Researcher: This site mixes greasy leucine, methionine and proline side chains with polar groups and exposed backbone. How can a nanobody cover the former without stranding the latter? The target is the copper chaperone PCu(A)C from a Moraxellaceae bacterium.

Target: MTGGMMGFKRGMWMLVMLLPLSVQAAGNDVPPVQVMSAWVPEPPSVSRNAAAYVTVLGGGQNDILLGATSPVAEVVELHETSVAGGVLRMRPVATLPVSARQRIEFSPGGLHFMLINLSKPLRVGEKVPLELRFEKSGRIRTEAEVRSLPPAPAAGAEDMHHHSHH

Starting nanobody: EVQLVESGGGLVQAGGSLRLFCAASGFTVVLYYMAWLRQAPGKRREWVALIDDTGMIIYADSVKDRFTISRDNAKNTVSLQMNSLKPEDTAIYFCARVKGDDVILWGQGTQVTVSS

A model of the two together, with the target as the first chain:
Amino acid sequence: MTGGMMGFKRGMWMLVMLLPLSVQAAGNDVPPVQVMSAWVPEPPSVSRNAAAYVTVLGGGQNDILLGATSPVAEVVELHETSVAGGVLRMRPVATLPVSARQRIEFSPGGLHFMLINLSKPLRVGEKVPLELRFEKSGRIRTEAEVRSLPPAPAAGAEDMHHHSHH
Amino acid sequence: EVQLVESGGGLVQAGGSLRLFCAASGFTVVLYYMAWLRQAPGKRREWVALIDDTGMIIYADSVKDRFTISRDNAKNTVSLQMNSLKPEDTAIYFCARVKGDDVILWGQGTQVTVSS
């Protein structure tokens, strides 16, 4: 009778190998960073660039935003605009620290992504894929809705006799 | 040759409105960062409003909710609608093309005088 010894050995080792499932460490994951409220103001149709805004919520540990990508743009850069003492400053930001549970809201006049060299025009109602890369939380995908710019405040609201010039 | 020509300045009573215009030649305004700056007598120049090629708009706190920057691609112009004007808004207003912190090009300016 050939083969009885081989079946016994393999059966034993196969059962032992099934016991060490990837149970170790899986239940101790630190909550990742969350990315939400992503949107893009509709750029002018002739423009090759767009801005994108997100809200970043820090997770269970300190993290770092290292960069972002989008299939609709050749390059995505993080930029910051600030005004202090009547001086406008605009600079690229290589990385963005995100403290545990910190809320960071991107906005005009603050942090934003520049979507550089768009592959196609963006129109209101479209969804723009964004992928943010974090040091600890890894790659987080979101979709930014293209929105119309907020309407300008009504001109001459306090005086109806003044007219706009062309 | 590239230039910016401002217009629409003048004398207005406090609480009134004015609209400034900036006509650009030699380049397309919608593709660049464009700004309004102002300089009051005895004060440093300060930026007032900015609009960029992505549609991002930024206002100085002192004019937020009273002033509106806009542009017209067909006319190649940038405008500044100024409402609820105050004597403190009295200044020479300049249209500018900017890059980062730097003014690359600006016009001769237009005087706005707000009387009490």

Modeller: Every structure and outcome here is computed, and none is measured. Numbering runs sequentially along each chain, without an antibody scheme. Each round is compared with the parent, the best design so far.

Researcher: What does methionine in place of Thr54, in the binder's CDR2, do?

Modeller: Predicted binding is weaker. Neither design settles into a reliable pose, so contacts cannot say why.

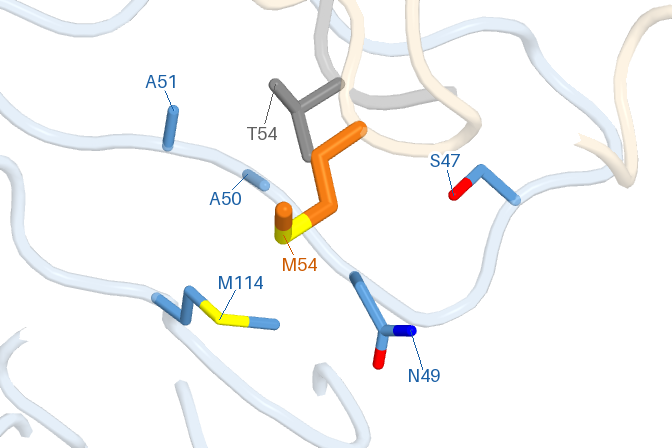
Methionine in place of Thr54 near target Asn49, Ala50 and Met114, with the old side chain gray, the new orange and target residues blue. Dashes in these pictures mark polar contacts in a single prediction; the text goes by what most predictions agree on, which may be fewer bonds.

Researcher: And valine in place of Thr54, phenylalanine in place of Gly55 and, in CDR3, glycine in place of Asp101?

Modeller: Again predicted binding weakens, with no trustworthy pose to interpret.

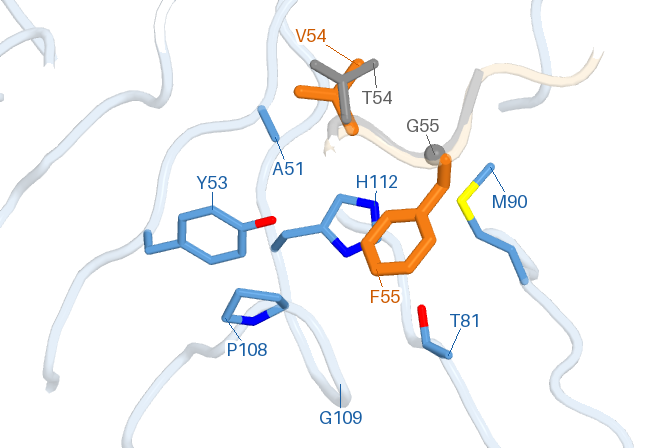
Valine at 54 and phenylalanine at 55 near target Tyr53, Pro108 and His112, with the old binder laid onto the new pose.

Researcher: What about valine in place of both Leu50 and Thr54 in CDR2, with isoleucine in place of Gly100 in CDR3?

Modeller: Predicted binding is weaker and the placement still uncertain. The starting design remains the parent.

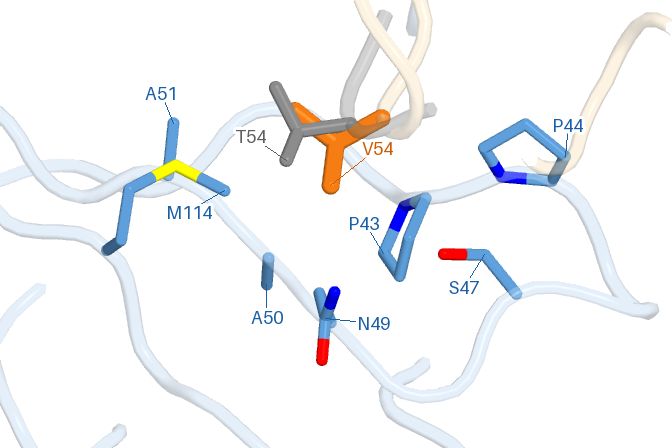
Valine at 54 near target Asn49, Ala50 and Met114, with the old binder laid onto the new pose.

Researcher: Take asparagine in place of Tyr32, in CDR1.

Modeller: Predicted binding is stronger, and the change is kept. Asn32 has no consistent target contact, so any benefit of trading a large ring for a small amide is presumably indirect, perhaps through loop shape.

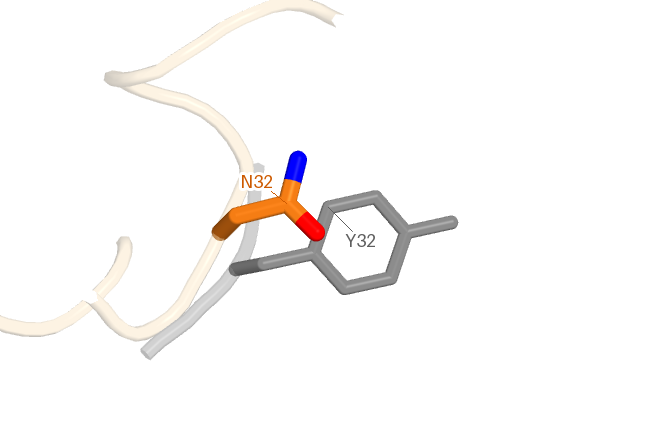
Asparagine in place of Tyr32, with no target residue near enough to draw.

Researcher: How about valine in place of Leu50, leucine in place of Ile57 in CDR2, and alanine in place of Val98 in CDR3?

Modeller: These give stronger predicted binding and enter the parent. Leu50 only grazes target Thr81, Leu88 and Met90, whereas Val50 rests against Leu88, perhaps because a shorter side chain lets the surfaces close. Position 57 still skims target Pro108, and 98 gives up its faint touch on Leu88. Elsewhere, binder Val30 gains target Val46 and binder Ala60 gains target Val83, while binder Ile58 leaves Pro108. No single change can take the credit.

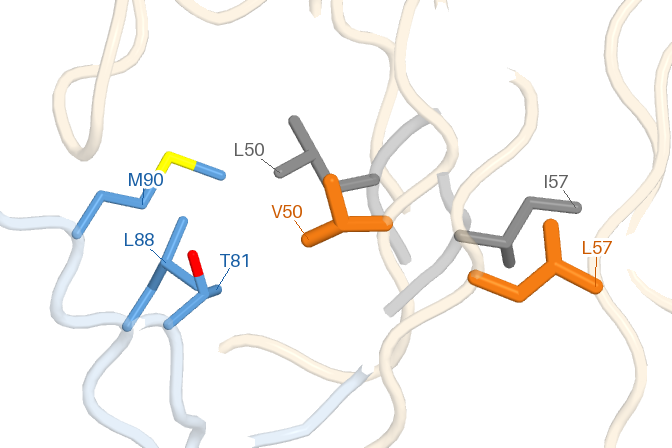
Valine at 50 and leucine at 57, with target Thr81, Leu88 and Met90.

Researcher: Next, methionine in place of Ile58, in CDR2, and tyrosine in place of Gly100?

Modeller: Weaker predicted binding results. Met58 keeps target Thr81 and adds Met90. Tyr100 lies against target His79 and Met90, where glycine merely brushes Leu88 and Met90. But the pose moves, separating binder Ala60 from target Val83 and binder Thr68 from target Ala152. The local gains seem to cost contacts farther away.

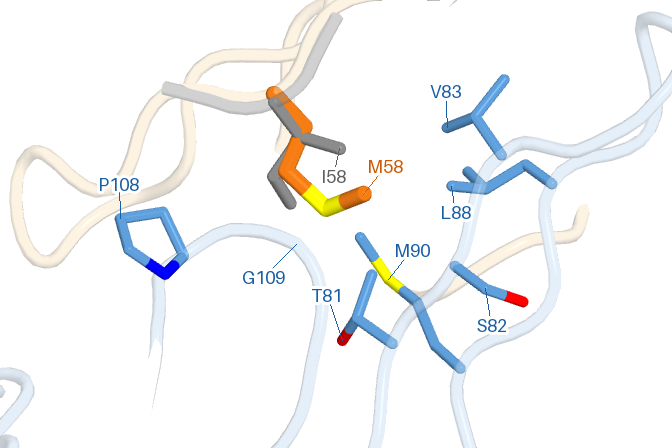
Methionine in place of Ile58 near target Thr81, Met90 and Pro108.

Researcher: And methionine in place of Thr54 on this parent?

Modeller: Predicted binding weakens. Both residues sit against target Asn49, Ala50 and Met114, but neighbouring binder Asp53 loses its hydrogen bond to Asn49. The longer chain finds no new partner and may disturb the loop.

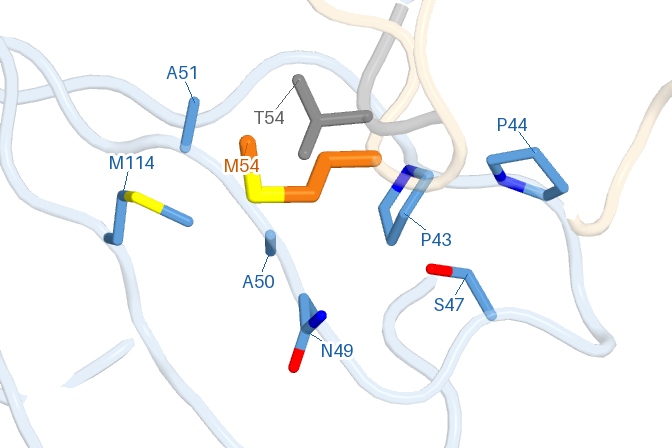
Methionine in place of Thr54 beside target Asn49, Ala50 and Met114.

Researcher: What of leucine in place of Val50 with valine in place of Thr54?

Modeller: The pair makes predicted binding weaker. Leu50 reaches target Met90 as well as Leu88. Val54 keeps threonine's partners, yet binder Asp53 again loses its bond to target Asn49. Valine has threonine's shape without the hydroxyl, hinting that this group matters, though the leucine could also be responsible.

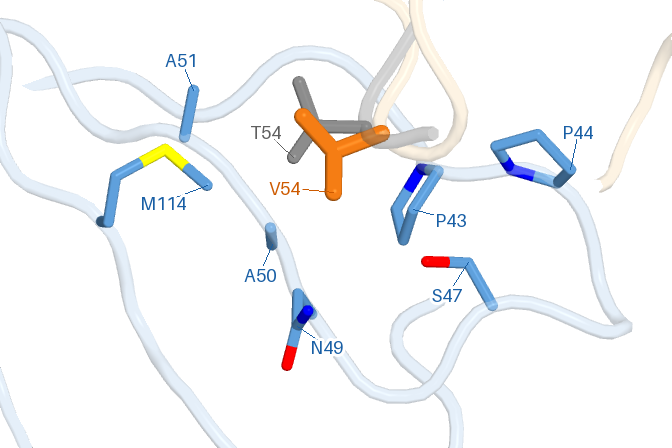
Valine in place of Thr54 beside target Asn49, Ala50 and Met114.

Researcher: Consider asparagine in place of Leu31 in CDR1, arginine in place of Gly100 and serine in place of Asp101.

Modeller: Predicted binding is far weaker, and no dependable pose survives. In the parent, Leu31 covers target Val46, Gly100 skims target Leu88 and Met90, and Asp101 lies against Leu88 while hydrogen-bonding to Met90's backbone. Asparagine may cover valine poorly, arginine may crowd the patch, and serine may fall short of the backbone.

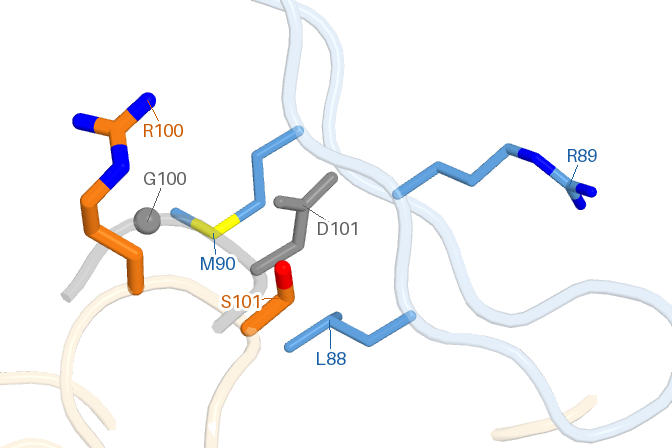
Serine at 101 and arginine at 100, with target Leu88, Arg89 and Met90.

Researcher: What happens with arginine in place of Tyr33, in CDR1, and asparagine in place of Ile58?

Modeller: Predicted binding becomes much weaker, with the placement unresolved. The parent's Tyr33 leans on target Met90 and its Ile58 on target Thr81. Charged and polar substitutes probably suit that packing badly.

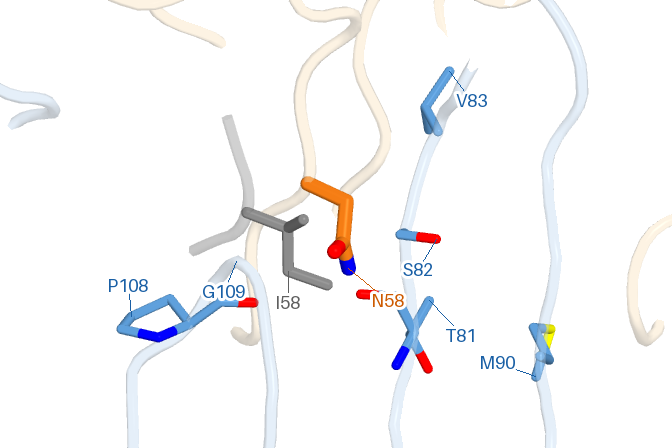
Asparagine in place of Ile58 near target Thr81, Val83 and Pro108.

Researcher: Now tyrosine in place of Asp53 in CDR2, phenylalanine in place of Leu57 and histidine in place of Asp101?

Modeller: Far weaker predicted binding follows, without a credible pose. The parent's Asp53 hydrogen-bonds to target Asn49 and has a backbone bond with target Ser47; Leu57 just brushes target Pro108. The rings may not fit, and Asp101's carboxylate beside target Met90 goes too.

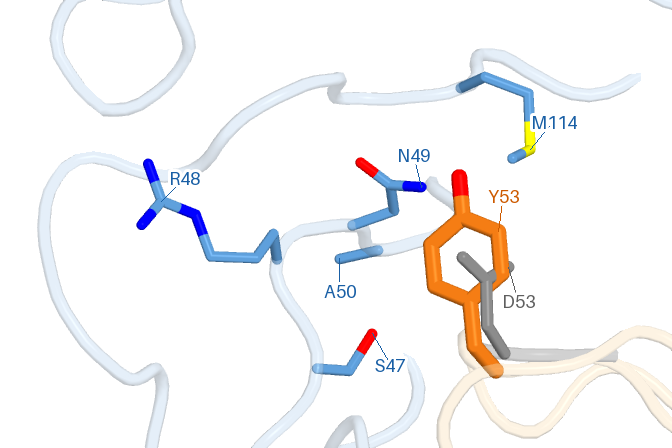
Tyrosine in place of Asp53 near target Ser47 and Asn49, with the variant laid onto the earlier pose.

Researcher: And phenylalanine in place of Tyr33 with aspartate in place of Thr54?

Modeller: Predicted binding is much weaker and the pose becomes uncertain. Phenylalanine could in principle still cover target Met90, so suspicion falls on burying a charge against target Ala50 and Met114. Tyrosine's missing hydroxyl cannot be ruled out.

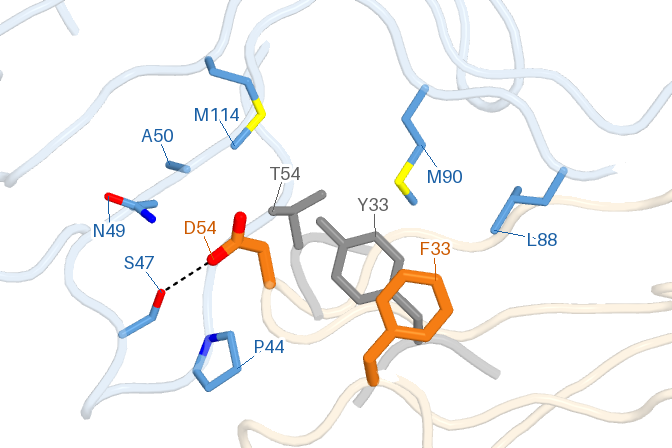
Aspartate at 54 and phenylalanine at 33, with target Ala50, Met90 and Met114.

Researcher: What about valine in place of Thr54, tyrosine in place of Gly100 and methionine in place of Asp101?

Modeller: They leave predicted binding far weaker, with no settled pose. The first two have each appeared in milder setbacks. Their effects may add up, and methionine cannot replace the carboxylate as a partner for target Met90's backbone.

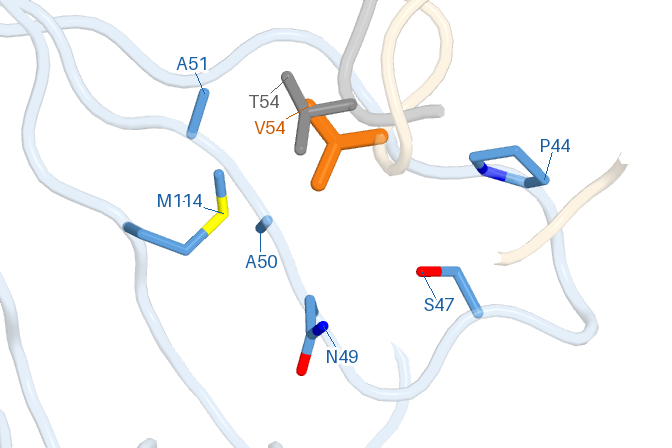
Valine in place of Thr54 near target Asn49, Ala50 and Met114.

Researcher: Take threonine in place of Asp52 and glutamine in place of Gly55, both in CDR2.

Modeller: Predicted binding is far stronger, making this the new parent. Gly55 only grazes target Pro44 and Leu149, while Gln55 nestles against Pro41 and Leu149, plausibly filling empty space. Position 52 has no lasting target contact either way, though removing its charge may contribute. Binder Met56 gains target Ala51, and binder Ile58 regains target Pro108. Binder Trp47 loses its packing against target Gly86, and binder Thr54 leaves target Met114. Binder Asp53's bond to target Asn49 also goes, so it appears dispensable.

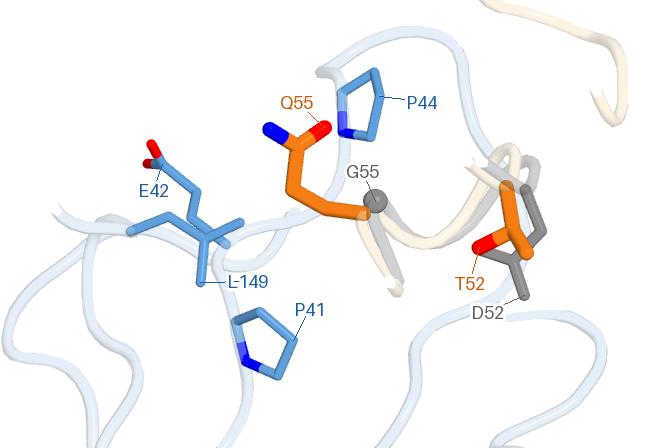
Glutamine at 55 and threonine at 52, with target Pro41, Pro44 and Leu149.

Researcher: How does glutamate in place of Asp101 fare?

Modeller: Predicted binding is essentially unchanged, so aspartate stays. Packing moves from target Leu88 and Arg89 to Arg89 and Met90, and binder Trp47 picks up target Val83 and Gly86. Both acids hydrogen-bond to Met90's backbone, suggesting that the carboxylate matters more than its reach.

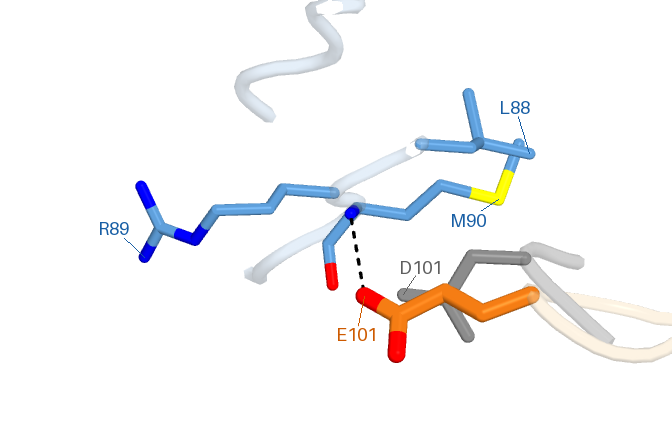
Glutamate in place of Asp101 beside target Leu88, Arg89 and Met90.

Researcher: And proline in place of Tyr33?

Modeller: That weakens predicted binding. Proline loses tyrosine's hold on target Met90 and may also constrain CDR1. Added packing of binder Trp47 on target Gly86 and binder Gln55 on target Pro44 apparently fails to compensate.

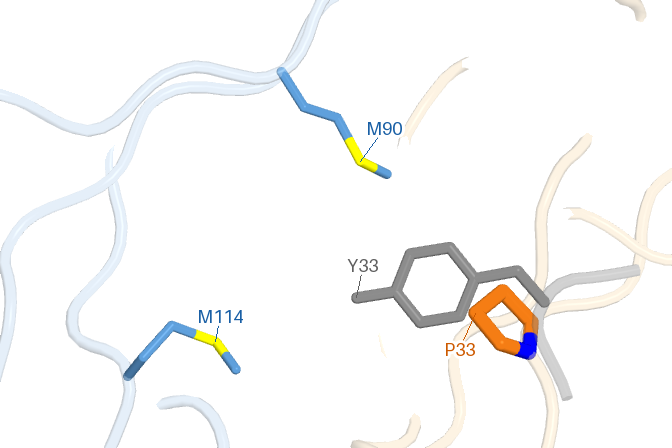
Proline in place of Tyr33, with target Met90 and Met114.

Researcher: Which design comes out best, and what does this target want?

Modeller: The best carries Asn32, Val50, Thr52, Gln55, Leu57 and Ala98. Its modelled interface is confident, and predicted binding is far stronger than at the start.

Final nanobody: EVQLVESGGGLVQAGGSLRLFCAASGFTVVLNYMAWLRQAPGKRREWVAVITDTQMLIYADSVKDRFTISRDNAKNTVSLQMNSLKPEDTAIYFCARAKGDDVILWGQGTQVTVSS

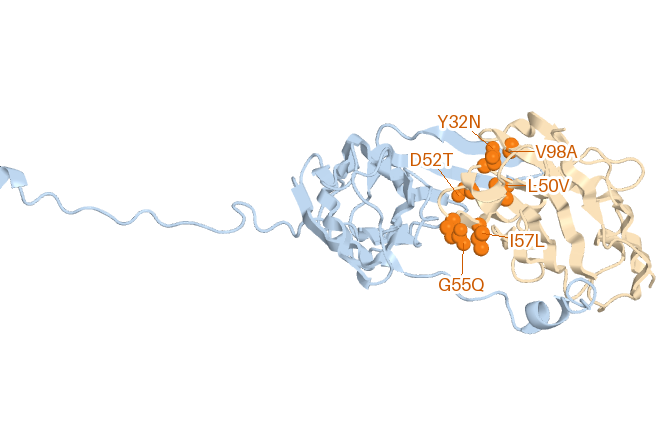
The whole final complex, target pale blue and binder pale orange, with changed side chains as orange spheres.

Modeller: The predictions favor nonpolar cover centred on CDR2: binder Val50 on target Leu88, Met56 on Ala51, Pro108 and His112, Leu57 on Leu149, and Ile58 on Thr81 and Pro108. They favor small, neutral Thr54 against target Asn49 and Ala50, and Gln55's reach to Pro41 and Leu149.

In CDR1, binder Val30 and Leu31 cover target Pro44 and Val46, and Tyr33's ring covers Met90. Polar anchors come from an acid at binder 101 bonded to target Met90's backbone, binder Asp53's backbone bond with target Ser47, and a backbone pairing of framework Trp47 with target Gly86.

The predictions argue against methionine at 54 and proline at 33. Less certainly, since these changes come in groups, they discourage valine or aspartate at 54, bulk at 100, polar replacements at 31 and 58, and losing the acid at 101.